Substitutions in a minibinder against a Eubacteriales response regulator

The target was a response regulator from Eubacteriales: MQPKVNILFIEDERNILTFVTKLLYGHNYKVTTAITGTGGLQLINSICPDLILLDLGLPDMDGQTIIQQVREWSDCSIIVISARTNEHEKVKALDLGADDYITKPFGSAELLARIRTSLRHSTRMNTSSDQTLPPLQMW

The starting design was a 66-residue minibinder: PIDLERITEEDVDRIYEMLKEGKLSEEELKAILDAIYGPGFGADYAEIKIDEEFVEMMKDFVRERQ

In silico complex, binder last:
Amino acid sequence: MQPKVNILFIEDERNILTFVTKLLYGHNYKVTTAITGTGGLQLINSICPDLILLDLGLPDMDGQTIIQQVREWSDCSIIVISARTNEHEKVKALDLGADDYITKPFGSAELLARIRTSLRHSTRMNTSSDQTLPPLQMW
Amino acid sequence: PIDLERITEEDVDRIYEMLKEGKLSEEELKAILDAIYGPGFGADYAEIKIDEEFVEMMKDFVRERQ
């Protein structure tokens, strides 16, 4: 039995927090929530999540700052969720180190698929130093 | 017609079919979501598309209230 993936969801809108938390719980994820950027940063350090869902529309800080600070020390998956459709802001978030960018409105199945994809890529990178099985031999 | 004071799982399936057929206005959908999740909820769910996963969560919510 593998431990549950730990997701931190940083979002200030309570109804969205509640909905997404229930969605992820129903799909066997552990979810921790924060309603401010400052709270989110504190939790990132204390719980070391496997994946961060980050809404850029936070009340206390620029959400792109969170990406930048996390990337100073962590390779964890970061998926941005934003109502901002401006290509410049999307490119900036990705350049700062976000793994994906989802615009609102978003689909529940879409969100789940992007989480799975991001975790699959993160797992492959995290296991590179622990690959005791050789690749398929060309012999 | 759907009884907004007592929405069933079968009503949720019918709501989804009507949505796929373009037979629900935004006001009707908001009223349905407010009836299921409580006042004010439907306005915030404009940020989430209603797909099959959303429908399953609606059914779970309705089932738990039965």

Nothing was measured at the bench, and all structures and binding effects are computational predictions.

In the first trial, predicted binding by the E53S variant trailed that of the starting design, which remained the working design. Glu53, on the binder's fourth helix, had hydrogen-bonded to target His27 and rested against target Ser108, Ala109 and Leu112. The serine variant could not be placed reliably on the target, but so short a side chain probably could not span that patch.

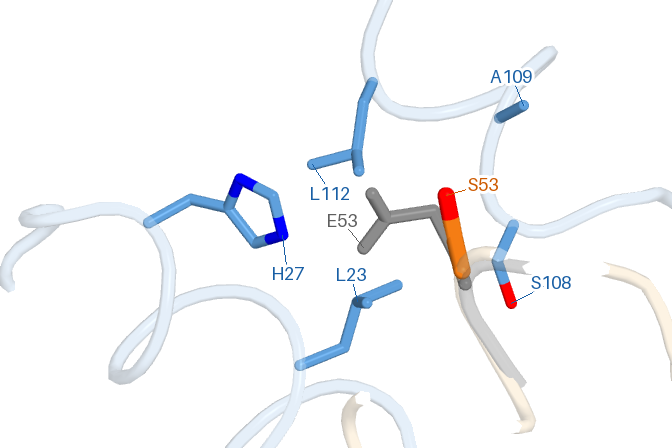
E53S near target His27, Ser108, Ala109 and Leu112, with the old side chain in gray, the new one in orange and target residues in blue. Throughout, dashed lines are the polar contacts of just the one model drawn; the description keeps to bonds found in a majority of the models.

The second trial paired E47L with D51L, a large predicted setback. Glu47, on the binder's third helix, had formed a salt bridge with target Lys104, while Asp51, in the following loop, had hydrogen-bonded to the backbone of target Ser108 and Ala109. Leucine can do neither job. The variant's position was uncertain, and this trial could not apportion the blame.

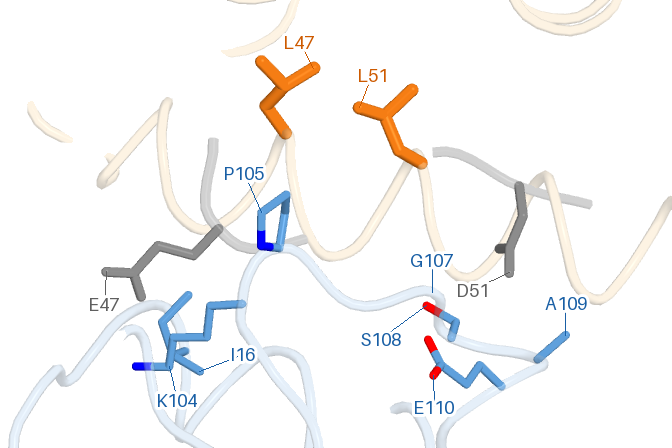
E47L and D51L, laid onto the earlier design's pose, near target Lys104, Ser108 and Ala109.

In this binder, I48F and M57V together boosted predicted binding greatly, and both entered the working design. In the binder's loop, Phe48 met the same target residues as the isoleucine had: Ile16, Phe19 and Phe106. Val57, on the fourth helix, likewise kept methionine's contacts with target Phe19, Lys22 and Leu23. Among the shifts nearby, binder Tyr37 and Phe41 settled against target Phe19 as binder Tyr45 left it, and the backbone of binder Gly40 gained a hydrogen bond to target Asn15. A ring may have filled the hydrophobic patch better, or valine may have allowed a closer fit, but neither substitution was tested alone.

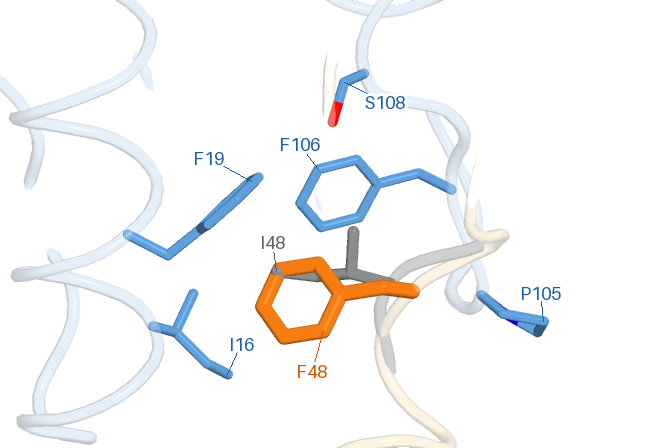
I48F among target Ile16, Phe19 and Phe106.

The E47I form was predicted to grip the target about as tightly as the working design and was not kept. Isoleucine gave up the salt bridge but still lay against target Lys104 and Ile16, and the main-chain hydrogen bond to target Phe106 survived. Either the salt bridge was worth little or the packing made up for it.

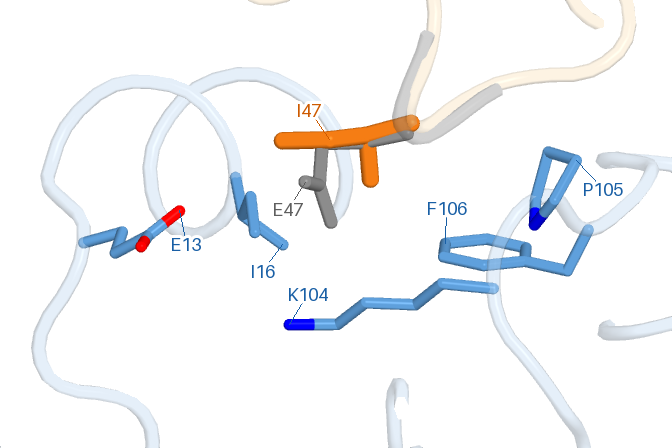
E47I beside target Glu13, Ile16 and Lys104.

For D51T, the computed change in binding was a large decrease. No dependable model of the complex emerged. The carboxylate of binder Asp51 had suited the backbone of target Ser108 and Ala109, at the start of a helix, where exposed amides welcome a negative charge. Threonine, neutral and branched, probably could not cap that helix in the same way.

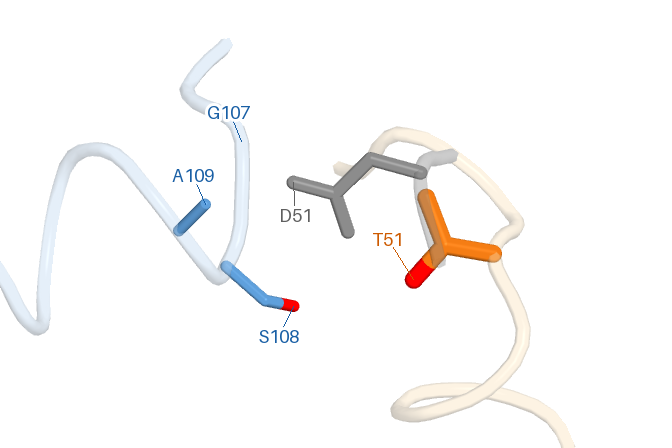
D51T next to target Gly107, Ser108 and Ala109.

F54Q appeared to impair predicted binding severely. Phe54, on the binder's fourth helix, had been part of the hydrophobic cluster around target Phe19. The glutamine variant's placement was unclear, but a flexible polar amide was presumably a poor replacement for a ring in that cluster.

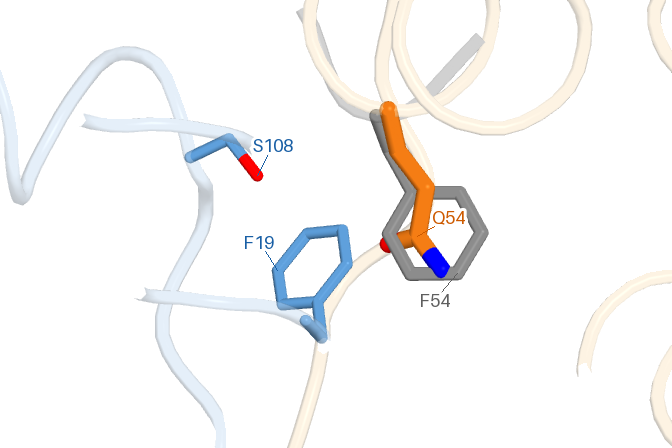
F54Q with target Phe19 and Ser108.

Modelled binding by the F41V variant fell short of the working design's. From the binder's third helix, Phe41 had covered target Asn15 and Phe19, whereas valine only grazed Asn15. Binder Tyr37 also lost its contact with target Phe19, and binder Gly40 its hydrogen bond. Binder Asp44 and Tyr45 moved in against the target, apparently without making up for the missing ring.

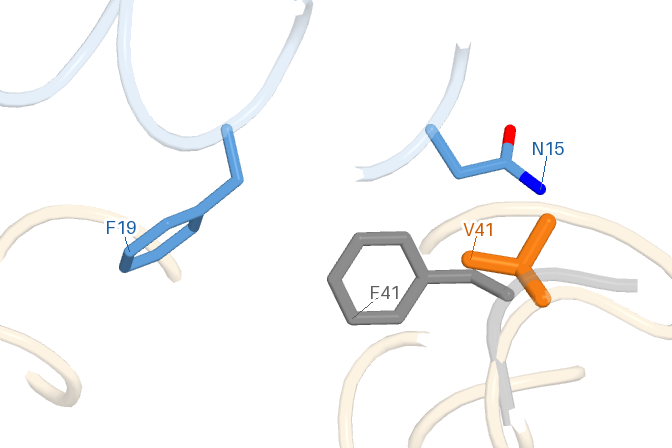
F41V facing target Asn15 and Phe19.

F48W was likely a setback, according to the prediction. Tryptophan kept the contacts with target Ile16, Phe19 and Phe106 and even added Pro105. However, binder Gly40 lost its hydrogen bond to target Asn15, and binder Glu47 lost its hold on target Ile16 and Lys104. The larger ring may have pushed the neighbouring parts of the binder out of position.

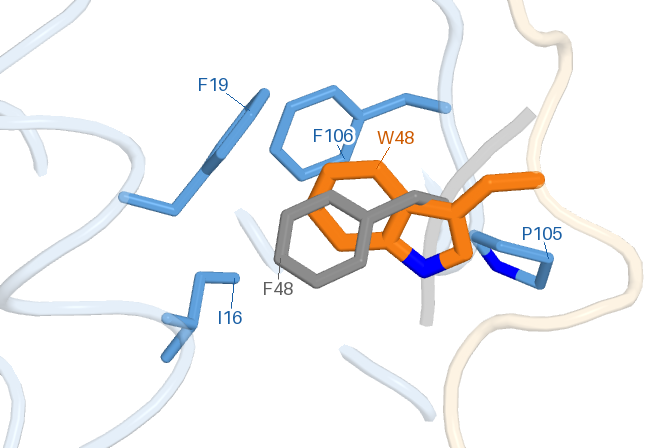
F48W among target Ile16, Phe19, Pro105 and Phe106.

In this binder, E47K strengthened predicted binding, and it joined the working design. The charge reversal exchanged a salt bridge with target Lys104 for one with target Glu13, preserving the contact with target Ile16 and the main-chain bond to target Phe106. With both charges within reach, Glu13 seemed the more rewarding partner for a polar contact.

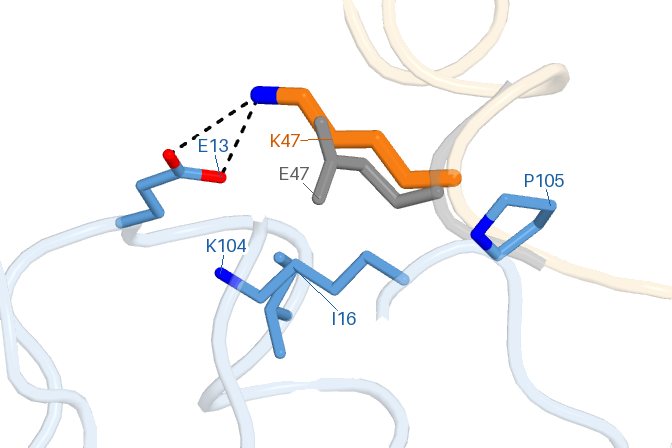
E47K near target Glu13, Ile16 and Lys104.

The Y37F form was predicted to grip the target more tightly and was carried forward. On the binder's second helix, either ring lay against target Phe19, and the only other change was that binder Lys47 left target Ile16. The contacts did not explain the gain, although dropping the hydroxyl may have made the ring cheaper to bury.

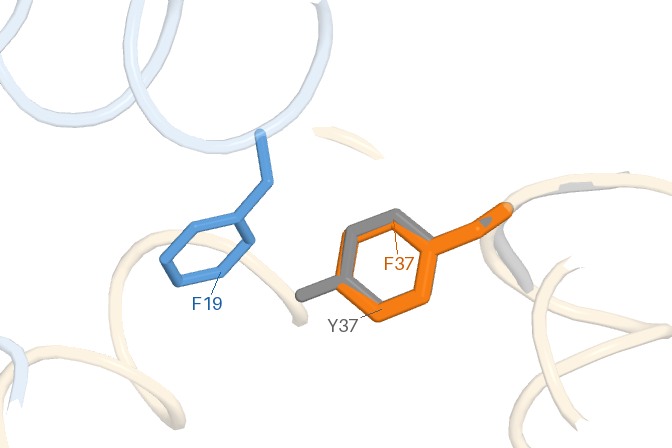
Y37F beside target Phe19.

For F41H combined with F61H, the computed effect was a steep drop in binding. Binder Phe41 had covered target Asn15 and Phe19, and binder Phe61, on the fourth helix, had leaned on target Thr18 and Lys22. Smaller, more polar histidines probably served these surfaces less well, but the variant had no trustworthy placement and the two effects could not be separated.

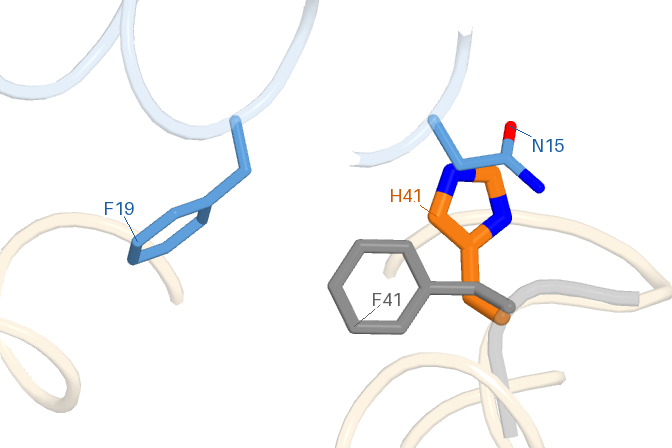
F41H with target Asn15 and Phe19.

Predicted binding by the K47Q variant resembled that of the working design, which kept its lysine. Glutamine hydrogen-bonded to target Glu13 and Lys104, touched target Ile16 and retained the main-chain bond, while binder Asp44 came close to the like charge of target Glu13. A neutral hydrogen-bond donor thus seemed able to stand in for the positive charge.

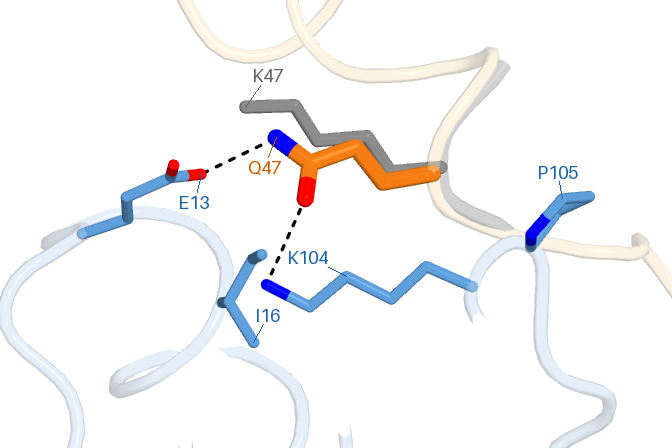
K47Q near target Glu13, Ile16 and Lys104.

K49R with D51E was a predicted setback. In the binder's loop, Arg49 kept lysine's main-chain bond to target Phe106 and added a salt bridge with target Glu110 and a hydrogen bond to the backbone of target Pro105. Binder Glu51 still bonded to target Ser108 but lost aspartate's hold on the backbone there and at Ala109. That loss may have outweighed the additions, as D51T would suggest, though neither substitution was isolated.

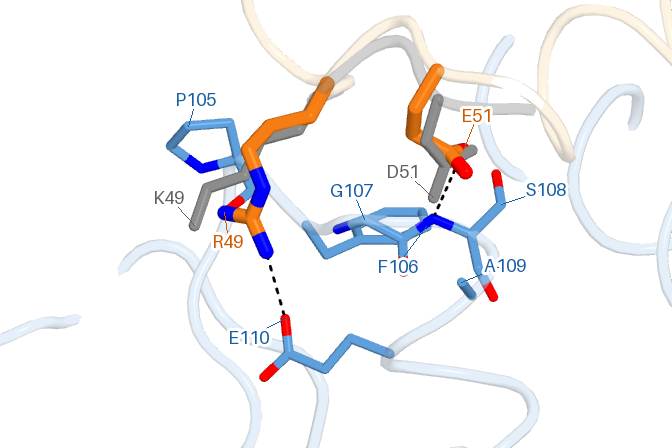
K49R and D51E along the target stretch from Pro105 to Glu110.

F41A appeared to weaken modelled binding sharply. Alanine only brushed target Asn15 and no longer reached target Phe19. Binder Gly40 again lost its hydrogen bond, while binder Asp44 and Tyr45 closed in on Asn15. Alanine cost more than valine had in an earlier background, consistent with a need for hydrophobic bulk here.

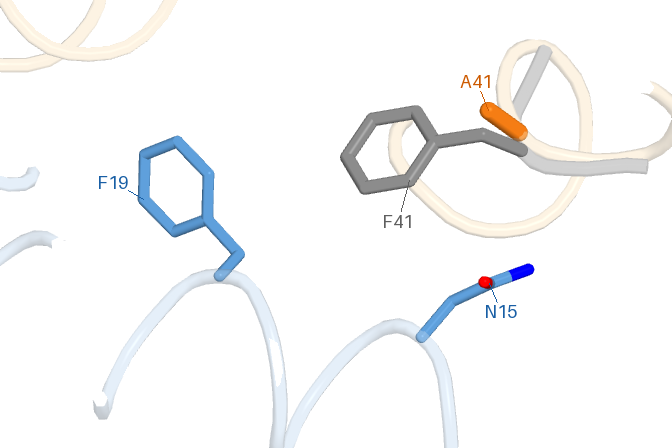
F41A facing target Asn15 and Phe19.

In this binder, A46F left predicted binding essentially unchanged and was not adopted. At this position on the third helix, alanine and phenylalanine alike made only glancing contact with target Pro105, so the added ring apparently had little to bury itself against.

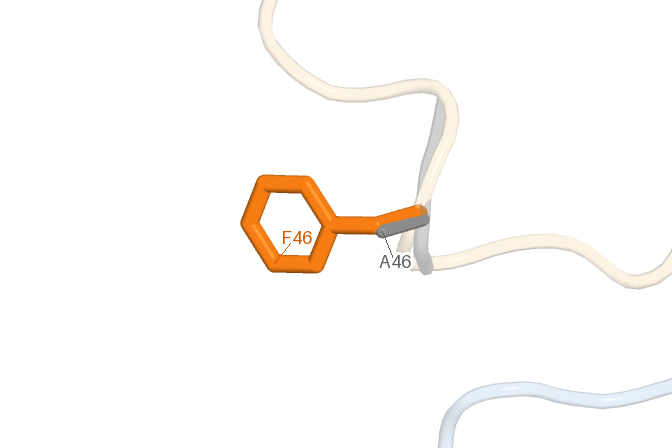
A46F, with no target residue close enough to be drawn.

The G40L form was predicted to hold the target less tightly. Leucine, in the loop before the binder's third helix, kept the backbone hydrogen bond to target Asn15, and binder Lys47 regained contact with target Ile16, so the contacts did not account for the decline. The turn may have favored a backbone shape that comes more easily to glycine.

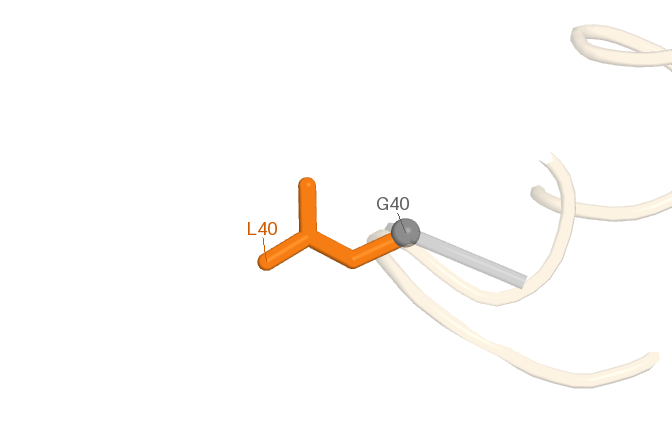
G40L, with no target residue near enough to show.

For Y45F together with K49F, the computed change in binding was a large decrease. Binder Tyr45 had made no steady target contact in the working design, whereas Phe45 lay against target Asn15, Ile16 and Phe19. Binder Phe49 touched target Phe106 and Gly107 but lacked lysine's main-chain bond to Phe106. Binder Gly40 also lost its hydrogen bond, and binder Phe48 left target Ile16. The new packing seemed to come at the expense of the established fit, and either substitution could have been responsible.

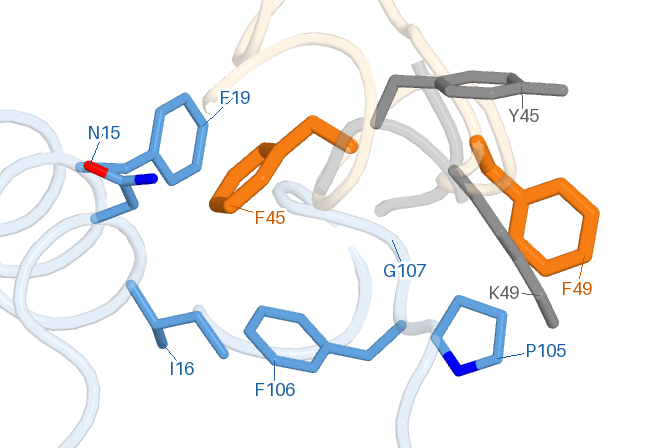
K49F and Y45F with target Asn15, Ile16, Phe19, Phe106 and Gly107.

The best design overall carried Y37F, E47K, I48F and M57V, and was predicted to bind far better than the start, with a confidently modelled interface. Its sequence was: PIDLERITEEDVDRIYEMLKEGKLSEEELKAILDAIFGPGFGADYAKFKIDEEFVEVMKDFVRERQ

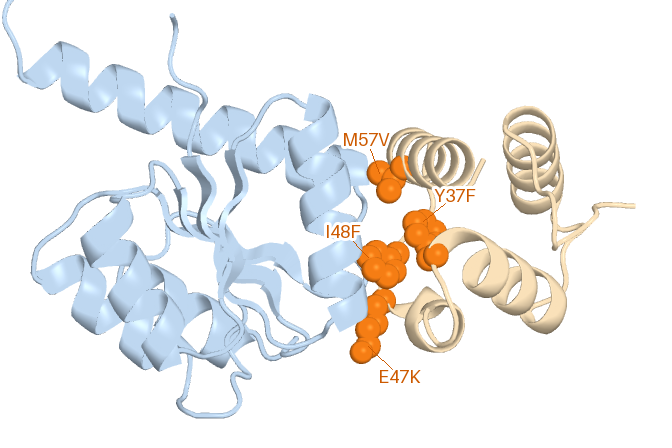
The whole final complex, with the target in pale blue, the binder in pale orange and the side chains that differ from the start as orange spheres.

The predictions favored a binder that surrounded target Phe19 and its hydrophobic neighbours with phenylalanines at binder positions 37, 41, 48 and 54, accompanied by valine at 57. Polar anchors framed this cluster: binder Asp51 on the backbone of target Ser108 and Ala109, binder Glu53 reaching target His27, and binder Gly40 and Asp44 at target Asn15. The main chain of binder residues 47 and 49 paired with target Phe106, and position 47 did best with lysine or glutamine to engage target Glu13. Binder Asp60, Phe61 and Glu64 gathered around target Lys22, although none was tested alone. The predictions disfavored small or polar replacements for the rings at 41 and 54, tryptophan at 48, leucine at 40, serine at 53 and every variant that gave up Asp51. Extra contacts did not pay when the binder lost backbone hydrogen bonds along the way.